The target is an RNA-binding protein from Lachnospiraceae, or possibly one domain of it.

Target sequence: MIYEMNLNASPFEKIASGSKTFELRLFDAKRRRIDIGDRIVFTNLDNPMKKIAVTVRSLHRYASFEDLFADIPIEKCGNSSTDTPDMAAAGMSKYYTADQIRKYGVLGIEIVITDTSKVLKQLEEQKEAEFDRLFPDGMK

The binder is an antibody Fv, starting from: VH: QVQLVQSGAEVKKPGSSVKVSCKVSGGSSNNYQMNWVRQAPGQGLEWMGRINLFRGRANYAQKFQGRVTITADESTSTAYMELSSLRSEDTAVYYCARPSSGLAFDIWGQGTMVTVSS VL: DIQMTQSPSSLSASVGDRVTITCQASQDIEKFLNWYQHKPGKAPNLLISDATTLQTGVPSRFSGSGSGTHFTFTISSLQPEDIATYYCQHLGYTNTITFGQGTKLEIK

In silico complex, binder last:
Amino acid sequence: MIYEMNLNASPFEKIASGSKTFELRLFDAKRRRIDIGDRIVFTNLDNPMKKIAVTVRSLHRYASFEDLFADIPIEKCGNSSTDTPDMAAAGMSKYYTADQIRKYGVLGIEIVITDTSKVLKQLEEQKEAEFDRLFPDGMK
Amino acid sequence: QVQLVQSGAEVKKPGSSVKVSCKVSGGSSNNYQMNWVRQAPGQGLEWMGRINLFRGRANYAQKFQGRVTITADESTSTAYMELSSLRSEDTAVYYCARPSSGLAFDIWGQGTMVTVSS
Amino acid sequence: DIQMTQSPSSLSASVGDRVTITCQASQDIEKFLNWYQHKPGKAPNLLISDATTLQTGVPSRFSGSGSGTHFTFTISSLQPEDIATYYCQHLGYTNTITFGQGTKLEIK
């Protein structure tokens, strides 16, 4: 399965450079569908022509970002090595409320860069197959 | 320290089934995948399948498709592998294994010897 | 499923020799290949991830190279403690996992 996600330019470029190998999200309904070996296409929100494809290597579930940063090195998540885990966790309040975190929990998605052109072609095929399944006789 | 503790050795007749358990113990593990690998006498390692504990979704090697069922019970932190229609060539040591981080297997169970003989 | 073919299936070498093991994938798997060392009575030990990345604590005499369909594992100077069976493994390119058949390494 191939998923599409958006990123701000900074985390996008850190993934592209290889310094960020973990993407952090709420363990919401969309993220509960992700499995190991699935692909994600990230779109740079500041440069929507820029896309990067990754493969999901592992999935790590936590009750909070505090627990996550106690286990996963913060620099692999895109944080400065001079930050503390507590500072990294506090910084996540820019993106997620305490109520959301309590409701869903959090997910560390370990990722590795793969061939973007190949995955984009496969994503197009996936969308066509899904359309054909939903509309087998076409639309008039 | 995370440990994988497997059920004991079994002796089975051809045509029967075996169900091996693998309990996760010793601390909290946040990586919820479990793999099953076997090694027949004088042979190499053979991956049988995997389960993702978040969704209970299993993926199987094509060789075992239709004969293997991998399940998990999150409440007991236990995974199960059931192999049906046993043959003499299914005699092997069966391991559960999982990564501590990434996809590389660095945590292994002690192994379960399954002997299939008439 | 992706198939992994190792060569040779067994190998004898002297202490100090350079040892080379190859692994062939049935399709392009980019760099999604690992190398393991397996000694009797112990769990397999990961030596190299993603074709080339040496794991922490693994001696520098071990190395890996390659991408696509052809991969090479090298021990630059064989030591007595390197007696083991070595496996390549595809992992992370598809949702299935495949080991090579293994290479048994012995000391002359």

The site spans strands, loops and helices, with the target's hydrophobic Phe27, Ile36 and Val112 among the charged Arg32, Asp35, Asp38, Arg39, Arg57 and Arg61. Numbering is sequential along each chain, and the starting design is the first running best. All structures and outcomes here are computed, and none has been confirmed by experiment.

## Trial 1

Does the VH R50P, F54Y and S100K variant represent an improvement in binding?

No, a predicted regression. Originally, VH Arg50 hydrogen-bonds to the target's Ile36 backbone, VH Phe54 rests against target Phe27 and Arg61, and VH Ser100 grazes target His60. The variant cannot be placed reliably. Proline cannot replace arginine's hydrogen bond, but any of the three substitutions could be responsible.

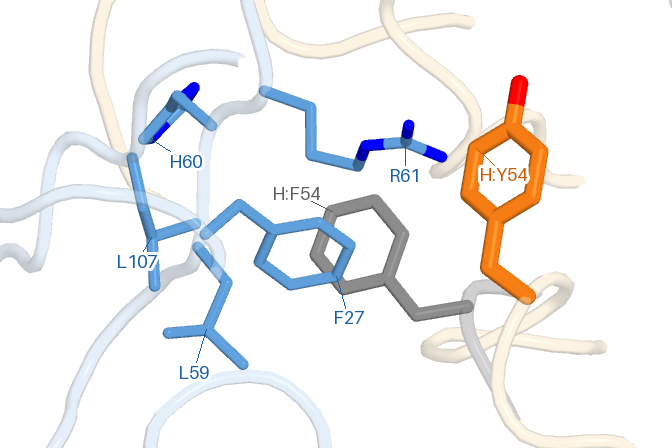
VH F54Y, with the old side chain gray and the new one orange, beside target Phe27 and Arg61 in blue. Only one of the repeated predictions is pictured each time, with dashes for its possible hydrogen bonds; some don't hold up in repeat predictions, and the text doesn't count them.

## Trial 2

Is VH Y32E with VL E30I an improvement or a regression over the running best?

A predicted regression, with no dependable binding geometry. VH Tyr32 only brushes target Leu59 and Arg61, while VL Glu30 hydrogen-bonds to target Thr114. An isoleucine side chain cannot make that bond, which may contribute.

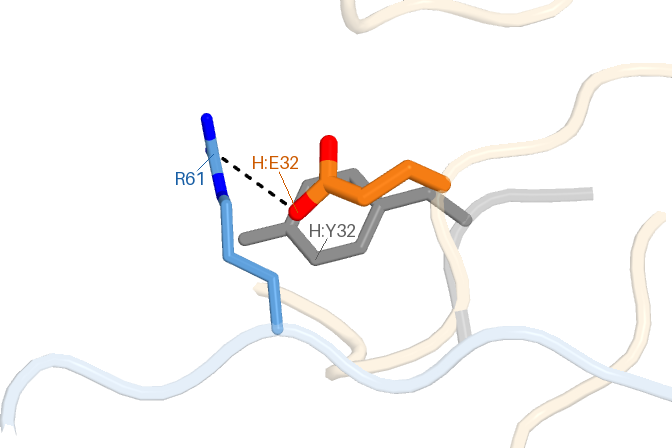
VH Y32E beside target Arg61.

## Trial 3

With VH R50F and L103Y, is binding tightened or loosened?

Loosened, by the look of the prediction. Aromatic rings replace the arginine bonded to target Ile36 and the leucine lying against target Arg57. Their own contacts are unknown because the variant's placement is uncertain.

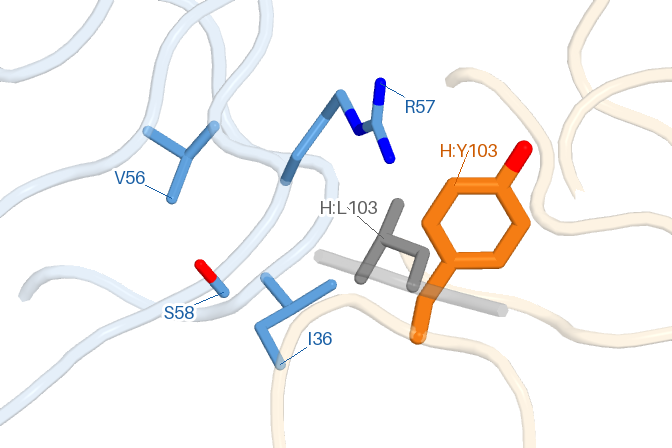
VH L103Y near target Ile36 and Arg57.

## Trial 4

Is the VL E30Y and D50Q variant expected to keep, gain or lose binding?

It is expected to lose binding, and no convincing complex emerges. VL Glu30 bonds to target Thr114, and VL Asp50 forms a salt bridge with target Arg57. Removing two acids plausibly suits this arginine-rich surface poorly.

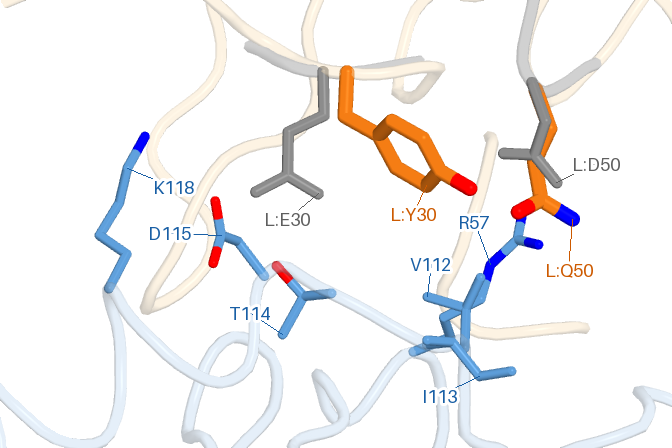
VL E30Y and D50Q, overlaid on the earlier pose, near target Arg57 and Thr114.

## Trial 5

Do VL F32H and D50E improve binding?

No, they bring a predicted regression and an unresolved interface. Histidine is more polar than the phenylalanine covering target Val112, and glutamate lengthens the acid paired with target Arg57. Either might disturb the fit.

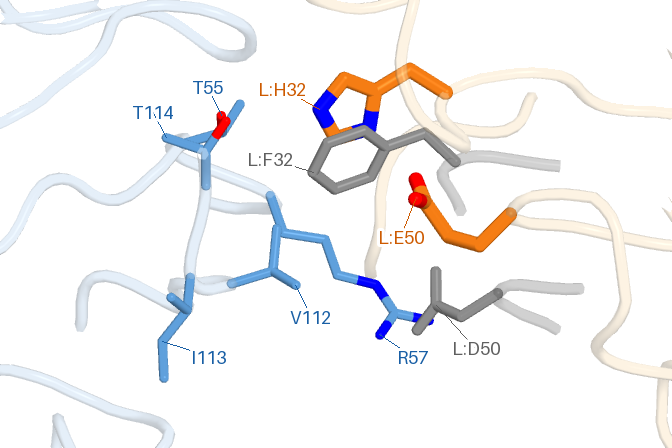
VL F32H and D50E near target Arg57 and Val112.

## Trial 6

Is VH F54I with VL F32L an improvement or a regression?

A computed regression. The binder gives up the rings that meet target Phe27, Arg61 and Val112. Without a trustworthy pose, contacts cannot show which loss matters.

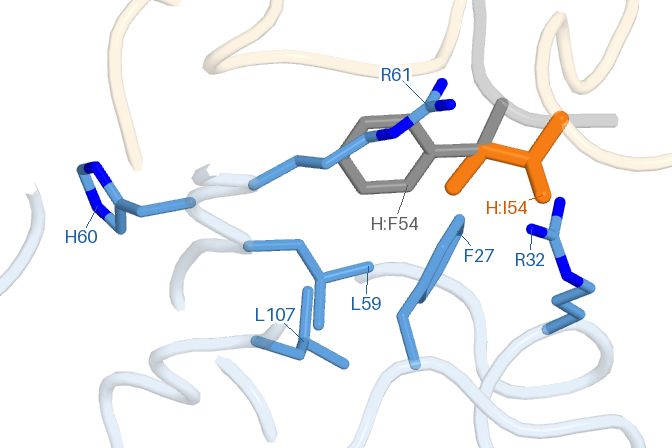
VH F54I near target Phe27 and Arg61.

## Trial 7

With VH F54L and R55L plus VL Y93Q, is binding tightened or loosened?

Tightened, as modelled, and this becomes the running best. VH Leu54 keeps target Phe27 and Arg61 and adds Leu59, so a ring is not essential here. VH Leu55 still lies against target Arg32 but loses the bond to its backbone. VL Gln93 retains only glancing contacts where tyrosine bonds to target Arg39 and Lys118. Better packing, or less positive charge beside target Arg32 and Arg33, may outweigh the lost bonds.

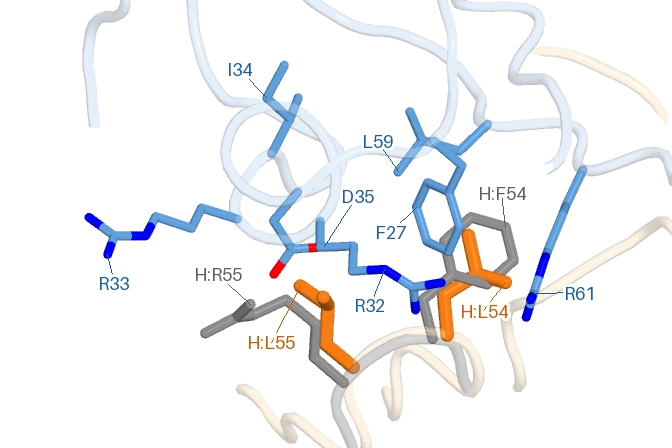
VH R55L and F54L near target Phe27, Arg32 and Leu59.

## Trial 8

Is VH L103F with VL N95K expected to keep, gain or lose binding?

It is expected to gain, and both substitutions carry forward. VH Leu103, now against target Ile36, becomes a ring spanning Ile36 and Arg57. VL Asn95 hardly reaches the target, whereas lysine forms salt bridges with its Asp35 and Asp38. VH Asn30 also regains a backbone bond to target Arg61. Wider packing and complementary charge may both help.

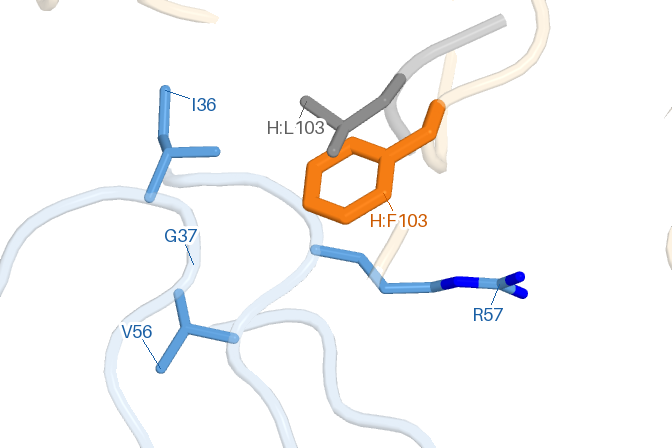
VH L103F near target Ile36 and Arg57.

## Trial 9

Do VH Y32L and S101I with VL G92S represent an improvement?

No, a predicted regression. VH Leu32 preserves tyrosine's contacts with target Leu59 and Arg61, VH Ile101 reaches target Phe22, and VL Ser92 loses a faint contact with target Thr55. Elsewhere, VH Asn52, Leu54 and Leu55 lose packing around target Asp35 and Leu59, which may cost more than the new contact supplies.

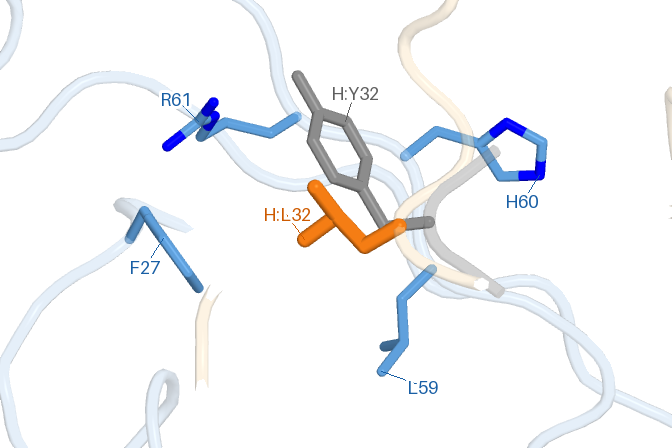
VH Y32L near target Leu59 and Arg61.

## Trial 10

Are VH Y32F and S100E with VL D50E an improvement or a regression?

A modelled regression. VH Phe32 stays against target Arg61 but loses the backbone bond to Leu59. VH position 100 still skims target His60, and VL Glu50 keeps the bridge to target Arg57. Other contacts come and go, leaving no clear cause.

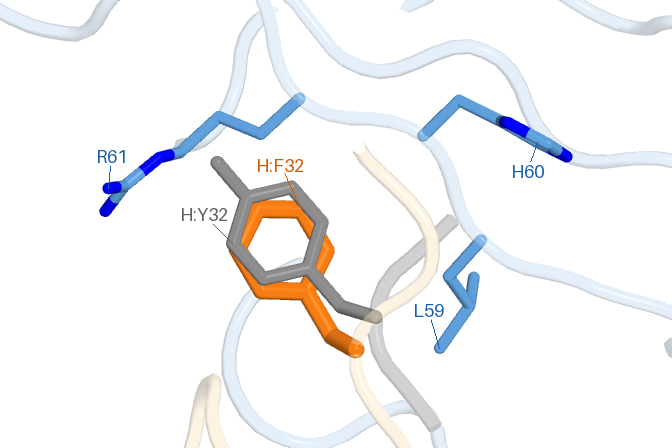
VH Y32F near target Leu59 and Arg61.

## Trial 11

With VH R50S, N52G and S100Y, is binding tightened or loosened?

Greatly loosened, according to the prediction. Shrinking VH Arg50 and Asn52 removes packing against target Ile36 and a hydrogen bond to Asp35, while VH Tyr100, like serine, only grazes target His60. VH Asn30 also loses its bonds to target Arg61. Uncovering the target's Asp35–Ile36 loop probably contributes.

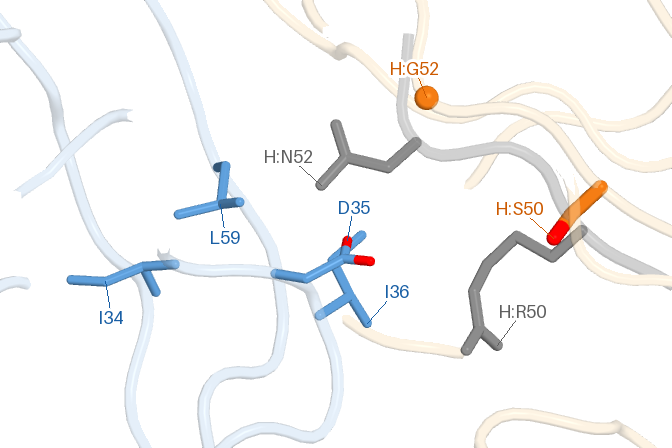
VH N52G and R50S near target Asp35 and Ile36.

## Trial 12

Is the VH P99L and F105L variant expected to keep, gain or lose binding?

A gain is expected, making it the running best. VH Leu99 reaches target Ile36, where proline makes no lasting contact. VH position 105 has no stable target contact before or after. VL Gln93 gains a bond to target Arg39, although VH Asn30 and Tyr32 lose backbone bonds. Extra hydrophobic cover for Ile36 is a plausible explanation.

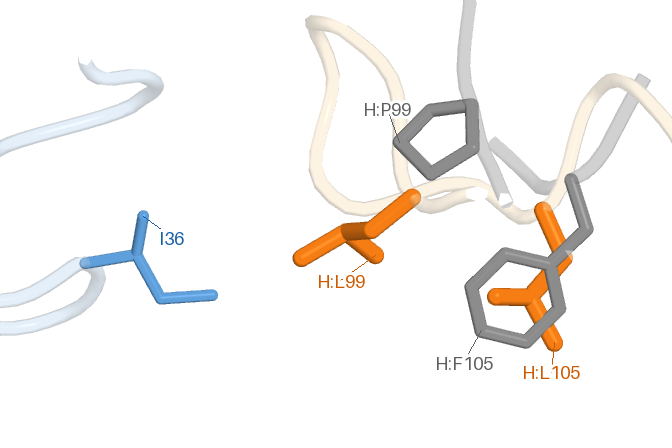
VH P99L and F105L near target Ile36, with the old binder overlaid on the new pose.

## Trial 13

Does VH G102T with VL Q93E improve binding?

Yes, a predicted improvement, and both are kept. VH Thr102 turns glycine's light contact with target Arg57 into a backbone hydrogen bond, and VH Ser101 adds another. VL Glu93 converts a hydrogen bond with target Arg39 into a salt bridge. Both arginines seem better partnered, though the substitutions' effects cannot be separated.

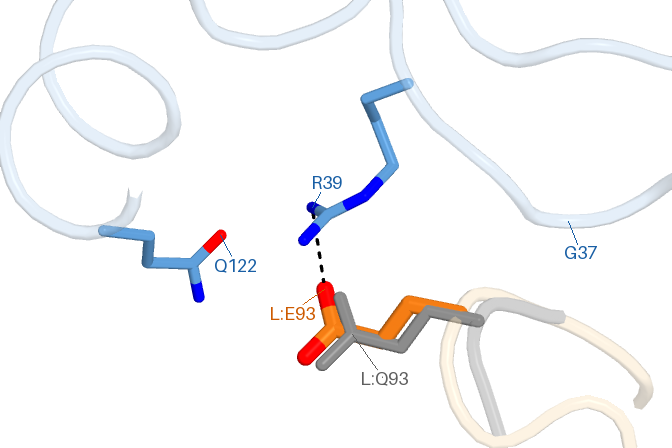
VL Q93E near target Arg39 and Gln122.

## Trial 14

Is the VH Q33T, R57T and F103L variant an improvement or a regression?

A large predicted regression. VH Thr33 loses the bond to target Asp35, while VH Thr57 bonds to Asp35 instead of the target's Arg33 backbone. VH Leu103 keeps target Arg57 but gives up Ile36, Thr55 and Val56, and VH Leu99 also leaves Ile36. New polar contacts elsewhere apparently cannot compensate.

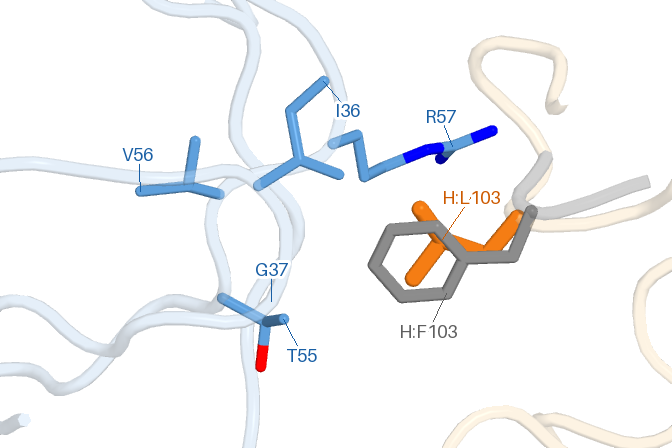
VH F103L near target Ile36, Thr55, Val56 and Arg57.

## Trial 15

With VH R57Y and VL F32T, is binding tightened or loosened?

Greatly loosened in the prediction, which yields no reliable arrangement. In the running best, VH Arg57 bonds to the target's Arg33 backbone, and VL Phe32 covers target Arg57 and Val112. Threonine may be too small for that role, but either substitution could be at fault.

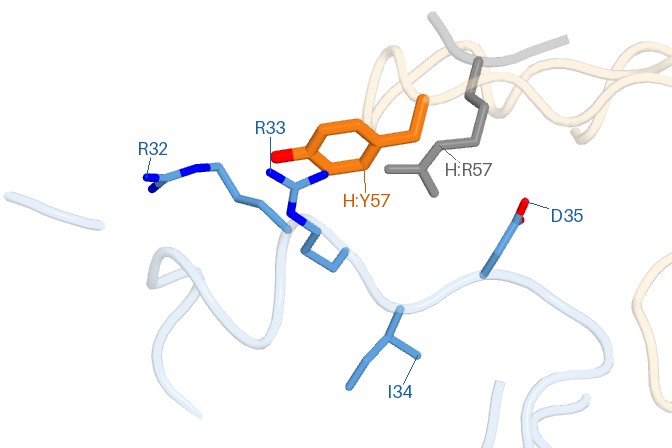
VH R57Y near target Arg33 and Asp35.

## The resulting design

The best design comes from trial 13 and combines the substitutions of trials 7, 8, 12 and 13. Its interface is confidently modelled, and its predicted binding is far better than the starting design's.

Final sequence: VH: QVQLVQSGAEVKKPGSSVKVSCKVSGGSSNNYQMNWVRQAPGQGLEWMGRINLLLGRANYAQKFQGRVTITADESTSTAYMELSSLRSEDTAVYYCARLSSTFALDIWGQGTMVTVSS VL: DIQMTQSPSSLSASVGDRVTITCQASQDIEKFLNWYQHKPGKAPNLLISDATTLQTGVPSRFSGSGSGTHFTFTISSLQPEDIATYYCQHLGETKTITFGQGTKLEIK

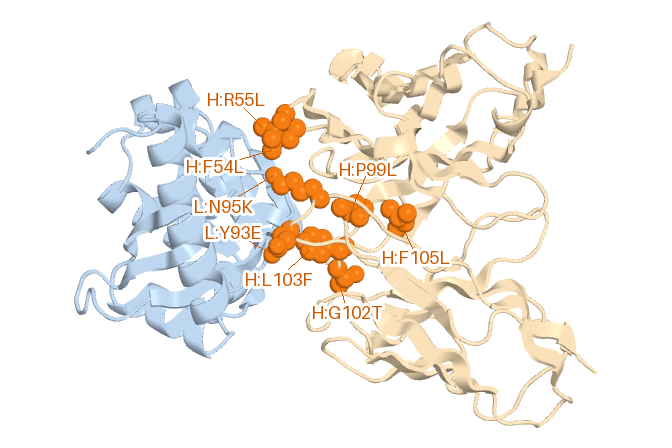
The final complex, with the target pale blue, the binder pale orange and side chains that differ from the start as orange spheres.

The predictions favor hydrophobic cover for target Ile36, supplied by VH Leu99, VH Phe103 and VL Leu91, and leucines at VH 54 and 55 beside target Phe27. They also favor complementary charges: VL Asp50 for target Arg57, VL Glu93 for target Arg39, and VL Lys95 for target Asp38. Target Arg57 receives further support from backbone hydrogen bonds with VH 101 and 102 and from the ring of VL Phe32. Polar side chains complete the interface, with VH Gln33 and Asn52 bonding to target Asp35, VH Arg57 to target Arg33, and VL Glu30 to target Thr114.

The predictions disfavor variants that replace VH Arg50, Tyr32 or Arg57, shrink VH Asn52 or Phe103, or alter VL Glu30, Phe32 or Asp50, even conservatively. Since every trial combines substitutions, these preferences for individual positions remain inferences.